# Reading a minibinder's interface with a helix-turn-helix regulator

The target is a helix-turn-helix transcriptional regulator from Verrucomicrobiales, possibly a single domain of it: MTAAQNIIGPKIKAIRRDKGLTQSDLAARCQLLGWDIGENGITKIETQIRCVVDAELLCLAQALHVFPQELLPDPSVMKKTLKQHYAKRDGS

The starting design is a 71-residue minibinder: MSEKELNRAMRLLARVIKRLPKEEQEEAREAVQELGFDEPSIIALMKKFIRRFFANGGTDAEAEAFLKKIS

Structure prediction before any mutation:
Amino acid sequence: MTAAQNIIGPKIKAIRRDKGLTQSDLAARCQLLGWDIGENGITKIETQIRCVVDAELLCLAQALHVFPQELLPDPSVMKKTLKQHYAKRDGS
Amino acid sequence: MSEKELNRAMRLLARVIKRLPKEEQEEAREAVQELGFDEPSIIALMKKFIRRFFANGGTDAEAEAFLKKIS
């Protein structure tokens, strides 16, 4: 089992579903904005097995028609993620 | 056009653009940045880039049907 590779996936899934979009619909919007990501790529982001760089986060916000901060989870997720990240690095 | 039909149109547009030469794909991305995703913008993009796709020798039954519908 690997640690989560992003912290925005669950929020992307929730917003996408709330707006009635399929993963294929979201992928198409991203492609139109210049990011050649497929439906499988969206799935990997939403299930947190793929990293998301800052430019990709901005593209997703634009594709979903939301402000970028709406994709970010509560601060508690940040604290938990940072603790897990540094614990693994130090525990080697 | 319904929201569902618009989302389908965007999927079709993305598929068609991907089959254009790379220089034209770059032009399409710039046009999307200028126009956006509202219905008039998507229709304009569809007309421009599907017609260019056909002019380049491309064929796609859904693209042909869409142009007939909106012409």
């Amino acid at each position: 089992m690997t640690a989560a590779q992003n912290i925005i996936g669950p929020k992307i899934k929730a917003i996408r579903r709330d707006k009635g979009l399929t993963q294929s619909d979201l992928a198409a919007r991203c492609q139109l904005l210049g990011w050649d990501i497929g439906e499988n790529g969206i799935t990997k982001i939403e299930t947190q097995i793929r990293c998301v760089v800052d430019a990709e986060l901005l593209c997703l916000a634009q594709a979903l028609h939301v402000f970028p901060q709406e994709l970010l989870p509560d601060p508690s997720v940040m604290k938990k993620t940072l603790k897990q990240h540094y614990a693994k690095r130090d525990g080697s | 056009m319904s929201e569902k039909e618009l989302n389908r149109a965007m999927r079709l547009l993305a598929r068609v653009i991907k089959r254009l030469p790379k220089e034209e794909q770059e032009e399409a991305r710039e046009a999307v940045q200028e126009l956006g995703f509202d219905e008039p913008s998507i229709i304009a993009l569809m007309k421009k880039f599907i017609r260019r796709f056909f002019a380049n020798g491309g064929t796609d039954a859904e693209a042909e049907a869409f142009l007939k519908k909106i012409s």

The site centres on a target helix bearing Ser24, Asp25, Ala28, Arg29, Gln31, Leu32 and Leu33. Around it lie loop residues Lys19 to Leu21, Gly34 and Asp36, and another helix with Gln62 and Ala63. The binder meets it with its first two helices and a loop.

All structures here are computed, so every effect on binding is a prediction rather than a measurement. Each candidate is built on and compared with the template, the best design so far.

## 1. R11F

Q: How does R11F affect recognition of the target?

A: Predicted recognition suffers badly. On binder helix 1, Arg11 forms a salt bridge with target Asp25 and rests against Ser24 and Ala28. Phenylalanine keeps only the Ala28 contact, and losing the charge pair probably contributes to the drop.

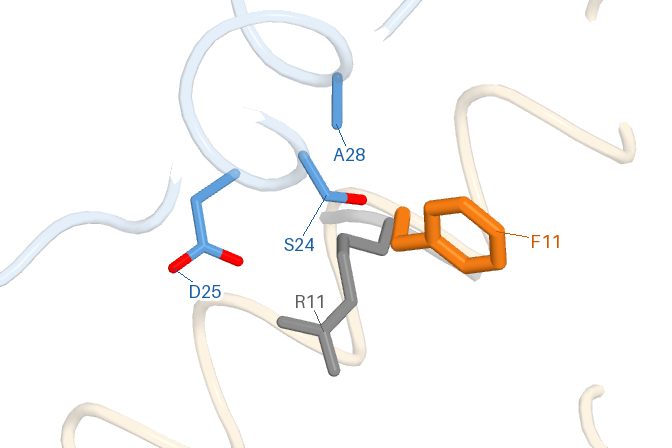
R11F beside target Ser24, Asp25 and Ala28, with the old side chain gray, the new one orange and the target blue. Each close-up shows one of several predicted models, with close polar atoms joined by dashes; the text goes by what most predictions agree on, which may be fewer bonds.

## 2. V32W

Q: Is V32W an improvement or a regression?

A: A large predicted regression. Binder position 32, on helix 2, touches target Leu32 as either valine or tryptophan, and other binder residues even gain contacts. These do not explain the loss, though the indole may be too bulky.

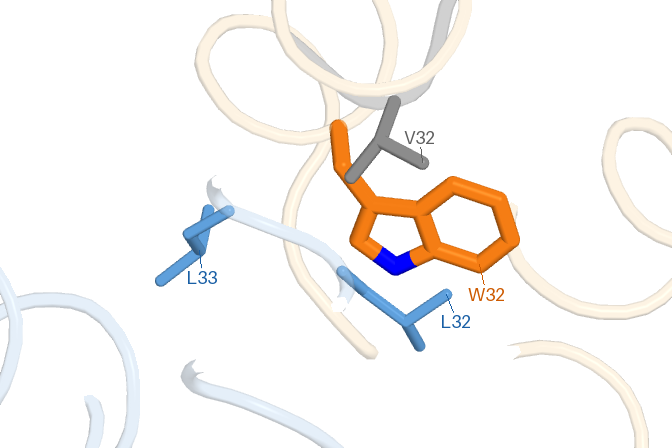
V32W with target Leu32 and Leu33.

## 3. R11K and F37W

Q: What do R11K and F37W do to affinity?

A: They lower predicted affinity sharply. Binder Lys11 retains arginine's contacts. In the binder's loop, Trp37 covers target Arg29, Leu32 and Leu33 as phenylalanine does, adding Ala63, His65 and a hydrogen bond to the Gln62 backbone. The richer contacts leave the decline unexplained.

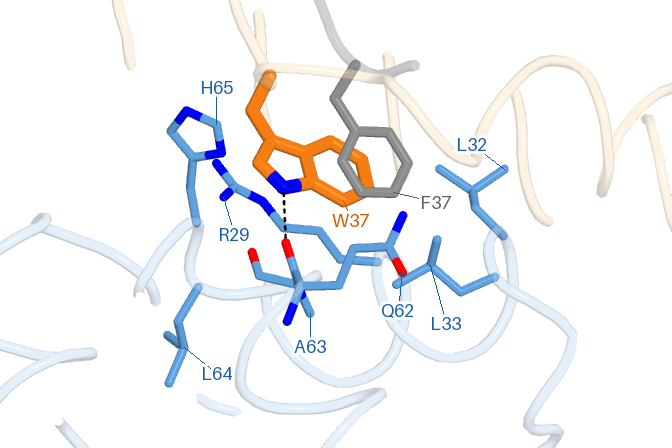
F37W among target Arg29, Leu32, Leu33 and Gln62 to His65.

## 4. N7M and F37R

Q: How well is the target recognised with N7M and F37R?

A: Far less well in the model, which finds no reliable placement. In the template, binder Asn7 hydrogen-bonds to target Arg29, which methionine's side chain is poorly suited to do. Binder Arg37 would bring positive charge beside that arginine and two leucines. Either could be responsible.

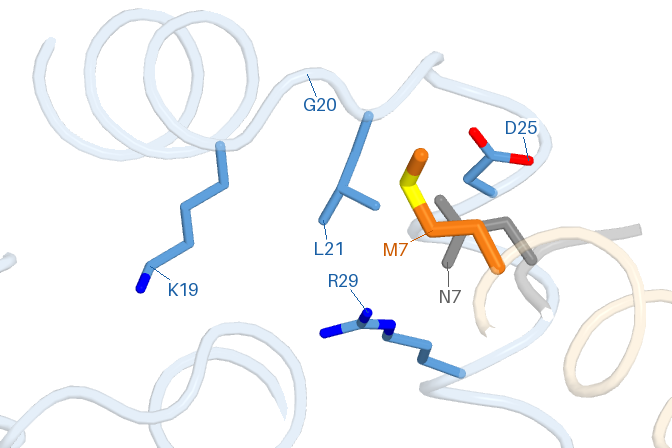
N7M near target Leu21, Asp25 and Arg29.

## 5. R11K and V32Q

Q: Does pairing R11K with V32Q help or hurt?

A: It hurts predicted binding greatly. Binder Lys11 again pairs with target Asp25, while binder Gln32 touches target Leu32 and Leu33. Binder Asn7 switches its hydrogen bond from target Arg29 to Asp25, and binder Ala14 leaves target Ala28. Both lysine candidates fare poorly, but neither tests lysine alone.

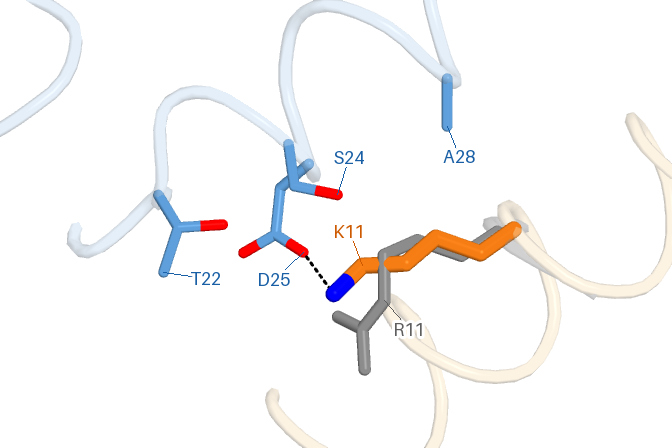
R11K with target Thr22, Ser24, Asp25 and Ala28.

## 6. A14M and R29N

Q: Where does affinity go with A14M and R29N?

A: Predicted affinity falls steeply, and the binder's position becomes uncertain. The template's Ala14 nestles against target Ala28 and Leu32, where methionine may lack room. Shortening binder Arg29 could also remove its contact with target Gly34.

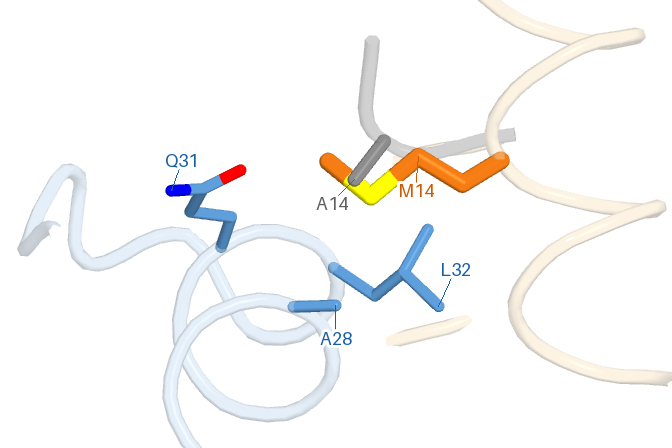
A14M facing target Ala28, Gln31 and Leu32.

## 7. E3R and L13R

Q: What happens to recognition with E3R and L13R?

A: It is predicted to weaken severely, with no dependable docking geometry. Binder Glu3 only grazes target Lys19, while binder Leu13 leans on target Leu32. The arginines might set like charges together at the first position and disrupt hydrophobic packing at the second.

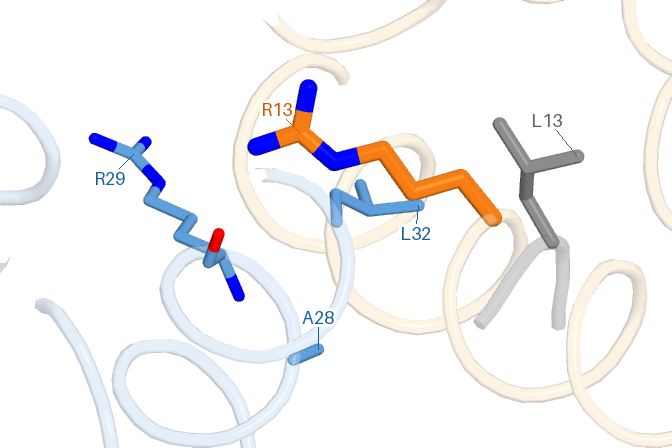
L13R, overlaid on the template's pose, with target Ala28, Arg29 and Leu32.

## 8. A14F and R29K

Q: Are A14F and R29K a step forward or back?

A: A step back in predicted binding. Binder Phe14 still meets target Ala28 and Leu32, but binder Lys29 gives up target Gly34. Helix 1 seems to shift: its Glu3 and Asn7 engage target Lys19, while its Met10 loses target Leu32. The larger ring may be displacing the helix.

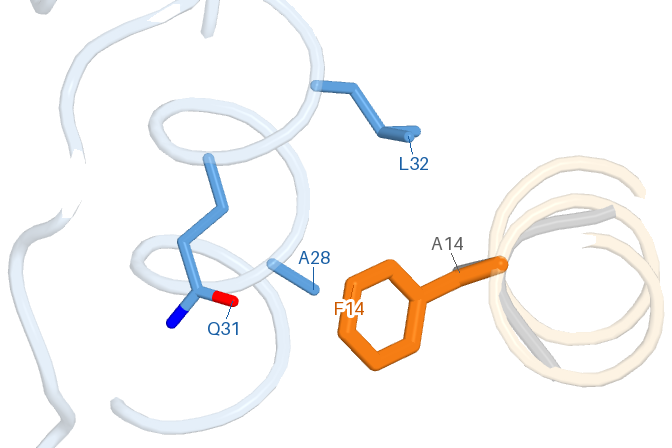
A14F with target Ala28, Gln31 and Leu32, the old binder overlaid on the new pose.

## 9. M10Y and R11N

Q: What do M10Y and R11N mean for affinity?

A: A large predicted loss, with no trustworthy pose. The template's flexible Met10 lies against target Arg29 and Leu32, where a rigid ring may fit poorly. Neutral Asn11 cannot replace the binder's salt bridge to target Asp25. Their effects cannot be separated.

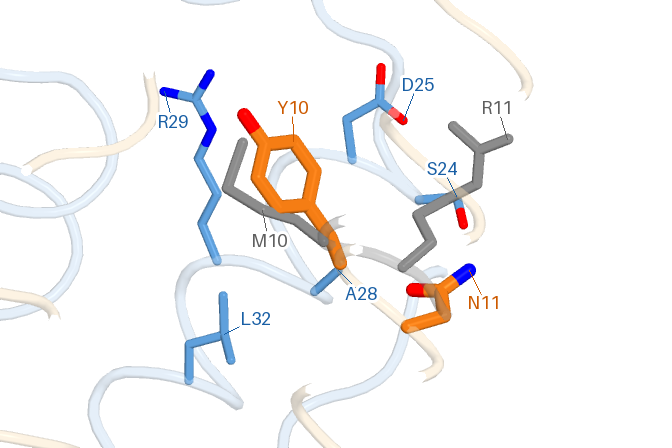
M10Y and R11N with target Ser24, Asp25, Ala28, Arg29 and Leu32.

## 10. E30R and V32T

Q: How does recognition respond to E30R and V32T?

A: Predicted recognition improves, and this candidate becomes the template. Threonine is about valine's size but carries a hydroxyl. Binder Thr32 hydrogen-bonds to the backbone of target Leu32 and touches both Leu32 and Leu33. Binder Arg29 also reaches Leu33, although Asn7 loses its bond to target Arg29. Binder position 30 has no lasting contact before or after, but its charge reversal could still contribute.

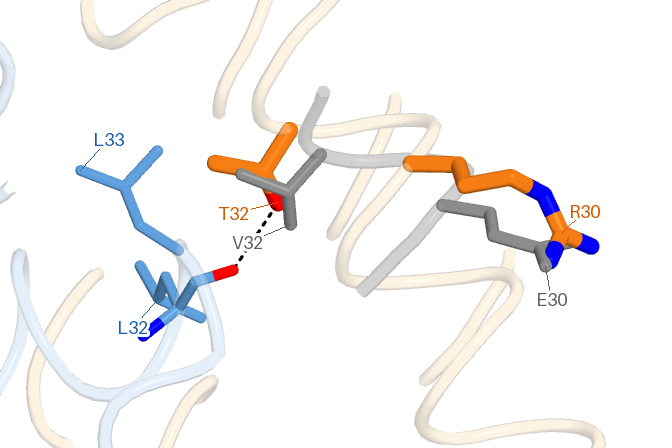
V32T and E30R with target Leu32 and Leu33.

## 11. A14G and Q33R

Q: Do A14G and Q33R beat the template or trail it?

A: They trail it badly in predicted binding. Binder Ala14 contacts target Ala28, Gln31 and Leu32, whereas glycine merely brushes Leu32 and may loosen the helix. Binder Arg33 gains packing and a backbone hydrogen bond with target Gln62, but binder Thr32 loses its hydrogen bond.

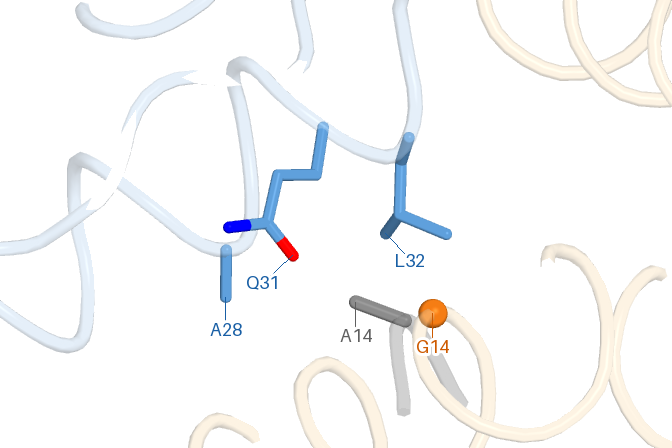
A14G opposite target Ala28, Gln31 and Leu32.

## 12. A28T

Q: What does A28T do to affinity?

A: It lowers predicted affinity. Binder position 28 hardly reaches target Leu32 with either side chain, so the contacts offer no explanation. Threonine's branching may suit helix 2 less well here.

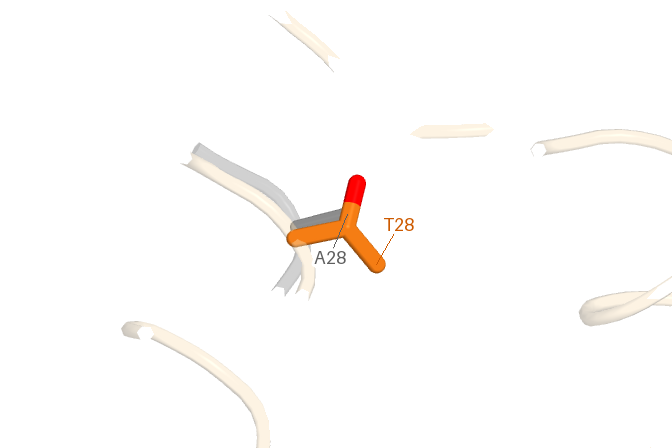
A28T, with no target residue near enough to draw.

## 13. T32P

Q: How is recognition affected by T32P?

A: It suffers heavily in the model. Binder Thr32's hydrogen bond and packing with target Leu32 and Leu33 disappear, and binder Arg29 loses Leu33 too. Proline lacks the hydroxyl and probably distorts helix 2 as well.

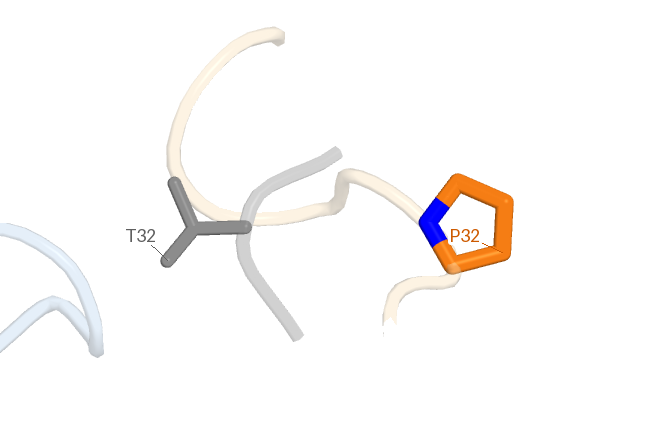
T32P, with the old binder overlaid on the new pose and no target residue near enough to draw.

## 14. R29H

Q: Is R29H an improvement or a regression?

A: A predicted improvement, and the new template. Binder His29 keeps arginine's contacts with target Leu33 and Gly34, adds Leu32, and hydrogen-bonds to the Gln31 backbone. Binder Gln33 gains hydrogen bonds to the backbone of target Leu33 and, through its own backbone, to Gln62. The compact ring seems to combine packing and hydrogen bonding well at this helix end.

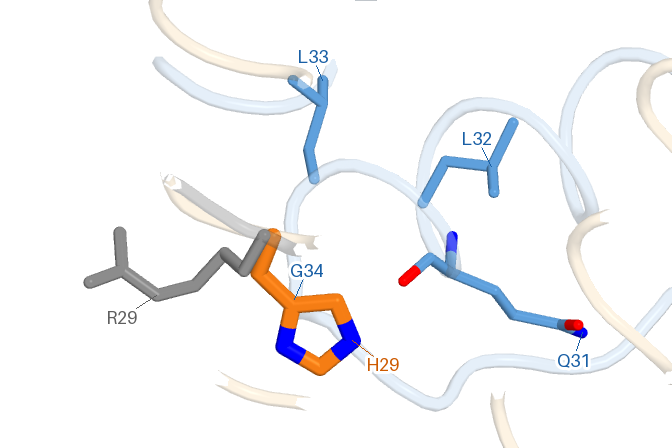
R29H against target Gln31, Leu32, Leu33 and Gly34.

## 15. L13P

Q: Which way does L13P move affinity?

A: Far downward, by prediction. Binder Leu13 rests on target Leu32, which proline scarcely reaches. Binder Asn7 and Arg11 pick up new partners, suggesting that proline disturbs helix 1 besides removing hydrophobic contact.

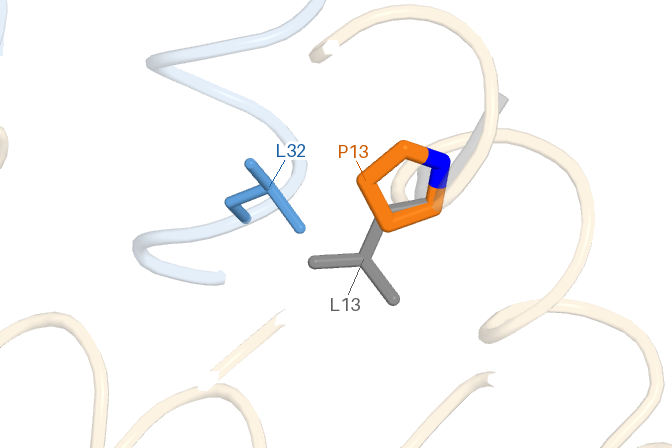
L13P beside target Leu32.

## 16. M10L and K47R

Q: How do M10L and K47R affect recognition?

A: Predicted recognition looks essentially the same, so the template stays. Binder Leu10 loses methionine's contact with target Arg29 but keeps Leu32, perhaps the more important partner. Binder position 47, on helix 3, has no persistent target contact either way.

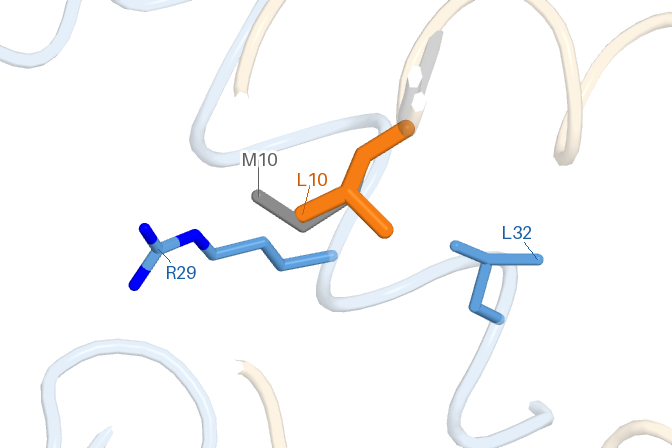
M10L with target Arg29 and Leu32.

## 17. N7Q and K18I

Q: Is binding better or worse with N7Q and K18I?

A: It is predicted to be worse. Binder Gln7 keeps its contact with target Asp25 and adds Leu21. Binder Ile18, however, loses lysine's packing on target Gln31 and its salt bridge to Asp36. That lost charge pair is a plausible cause, though it is not tested alone.

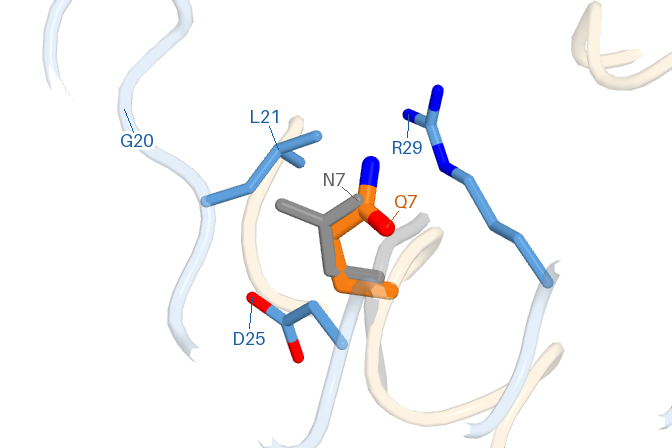
N7Q near target Gly20, Leu21, Asp25 and Arg29.

## What this target wants from a binder

The best design is candidate 14, which carries R29H, E30R and V32T. It has a confidently modelled interface and better predicted binding than the start.

Its sequence is: MSEKELNRAMRLLARVIKRLPKEEQEEAHRATQELGFDEPSIIALMKKFIRRFFANGGTDAEAEAFLKKIS

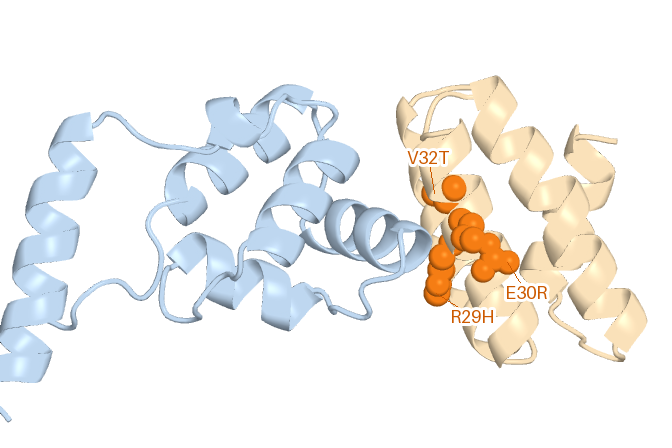
The final complex, with the target pale blue, the binder pale orange and the substituted side chains as orange spheres.

The predictions favor a hydrophobic cover for target Leu32, supplied by binder Met10, Leu13, Ala14 and Phe37. Leucine appears acceptable at position 10, while candidates with anything larger or smaller than alanine at 14 do worse, always alongside a second substitution.

Around that patch, they favor keeping binder Arg11 and Lys18 paired with target Asp25 and Asp36, with binder Asn7 also resting on Asp25. On helix 2, they favor modestly sized polar side chains, His29, Thr32 and Gln33, that hydrogen-bond to the target backbone from Gln31 to Leu33. Only histidine's benefit is isolated, since Thr32 arrives together with Arg30.

The models argue against proline in either interface helix, phenylalanine at binder position 11, threonine at 28 and tryptophan at 32. Extra contacts alone are a poor guide, as several candidates gain them while losing predicted affinity.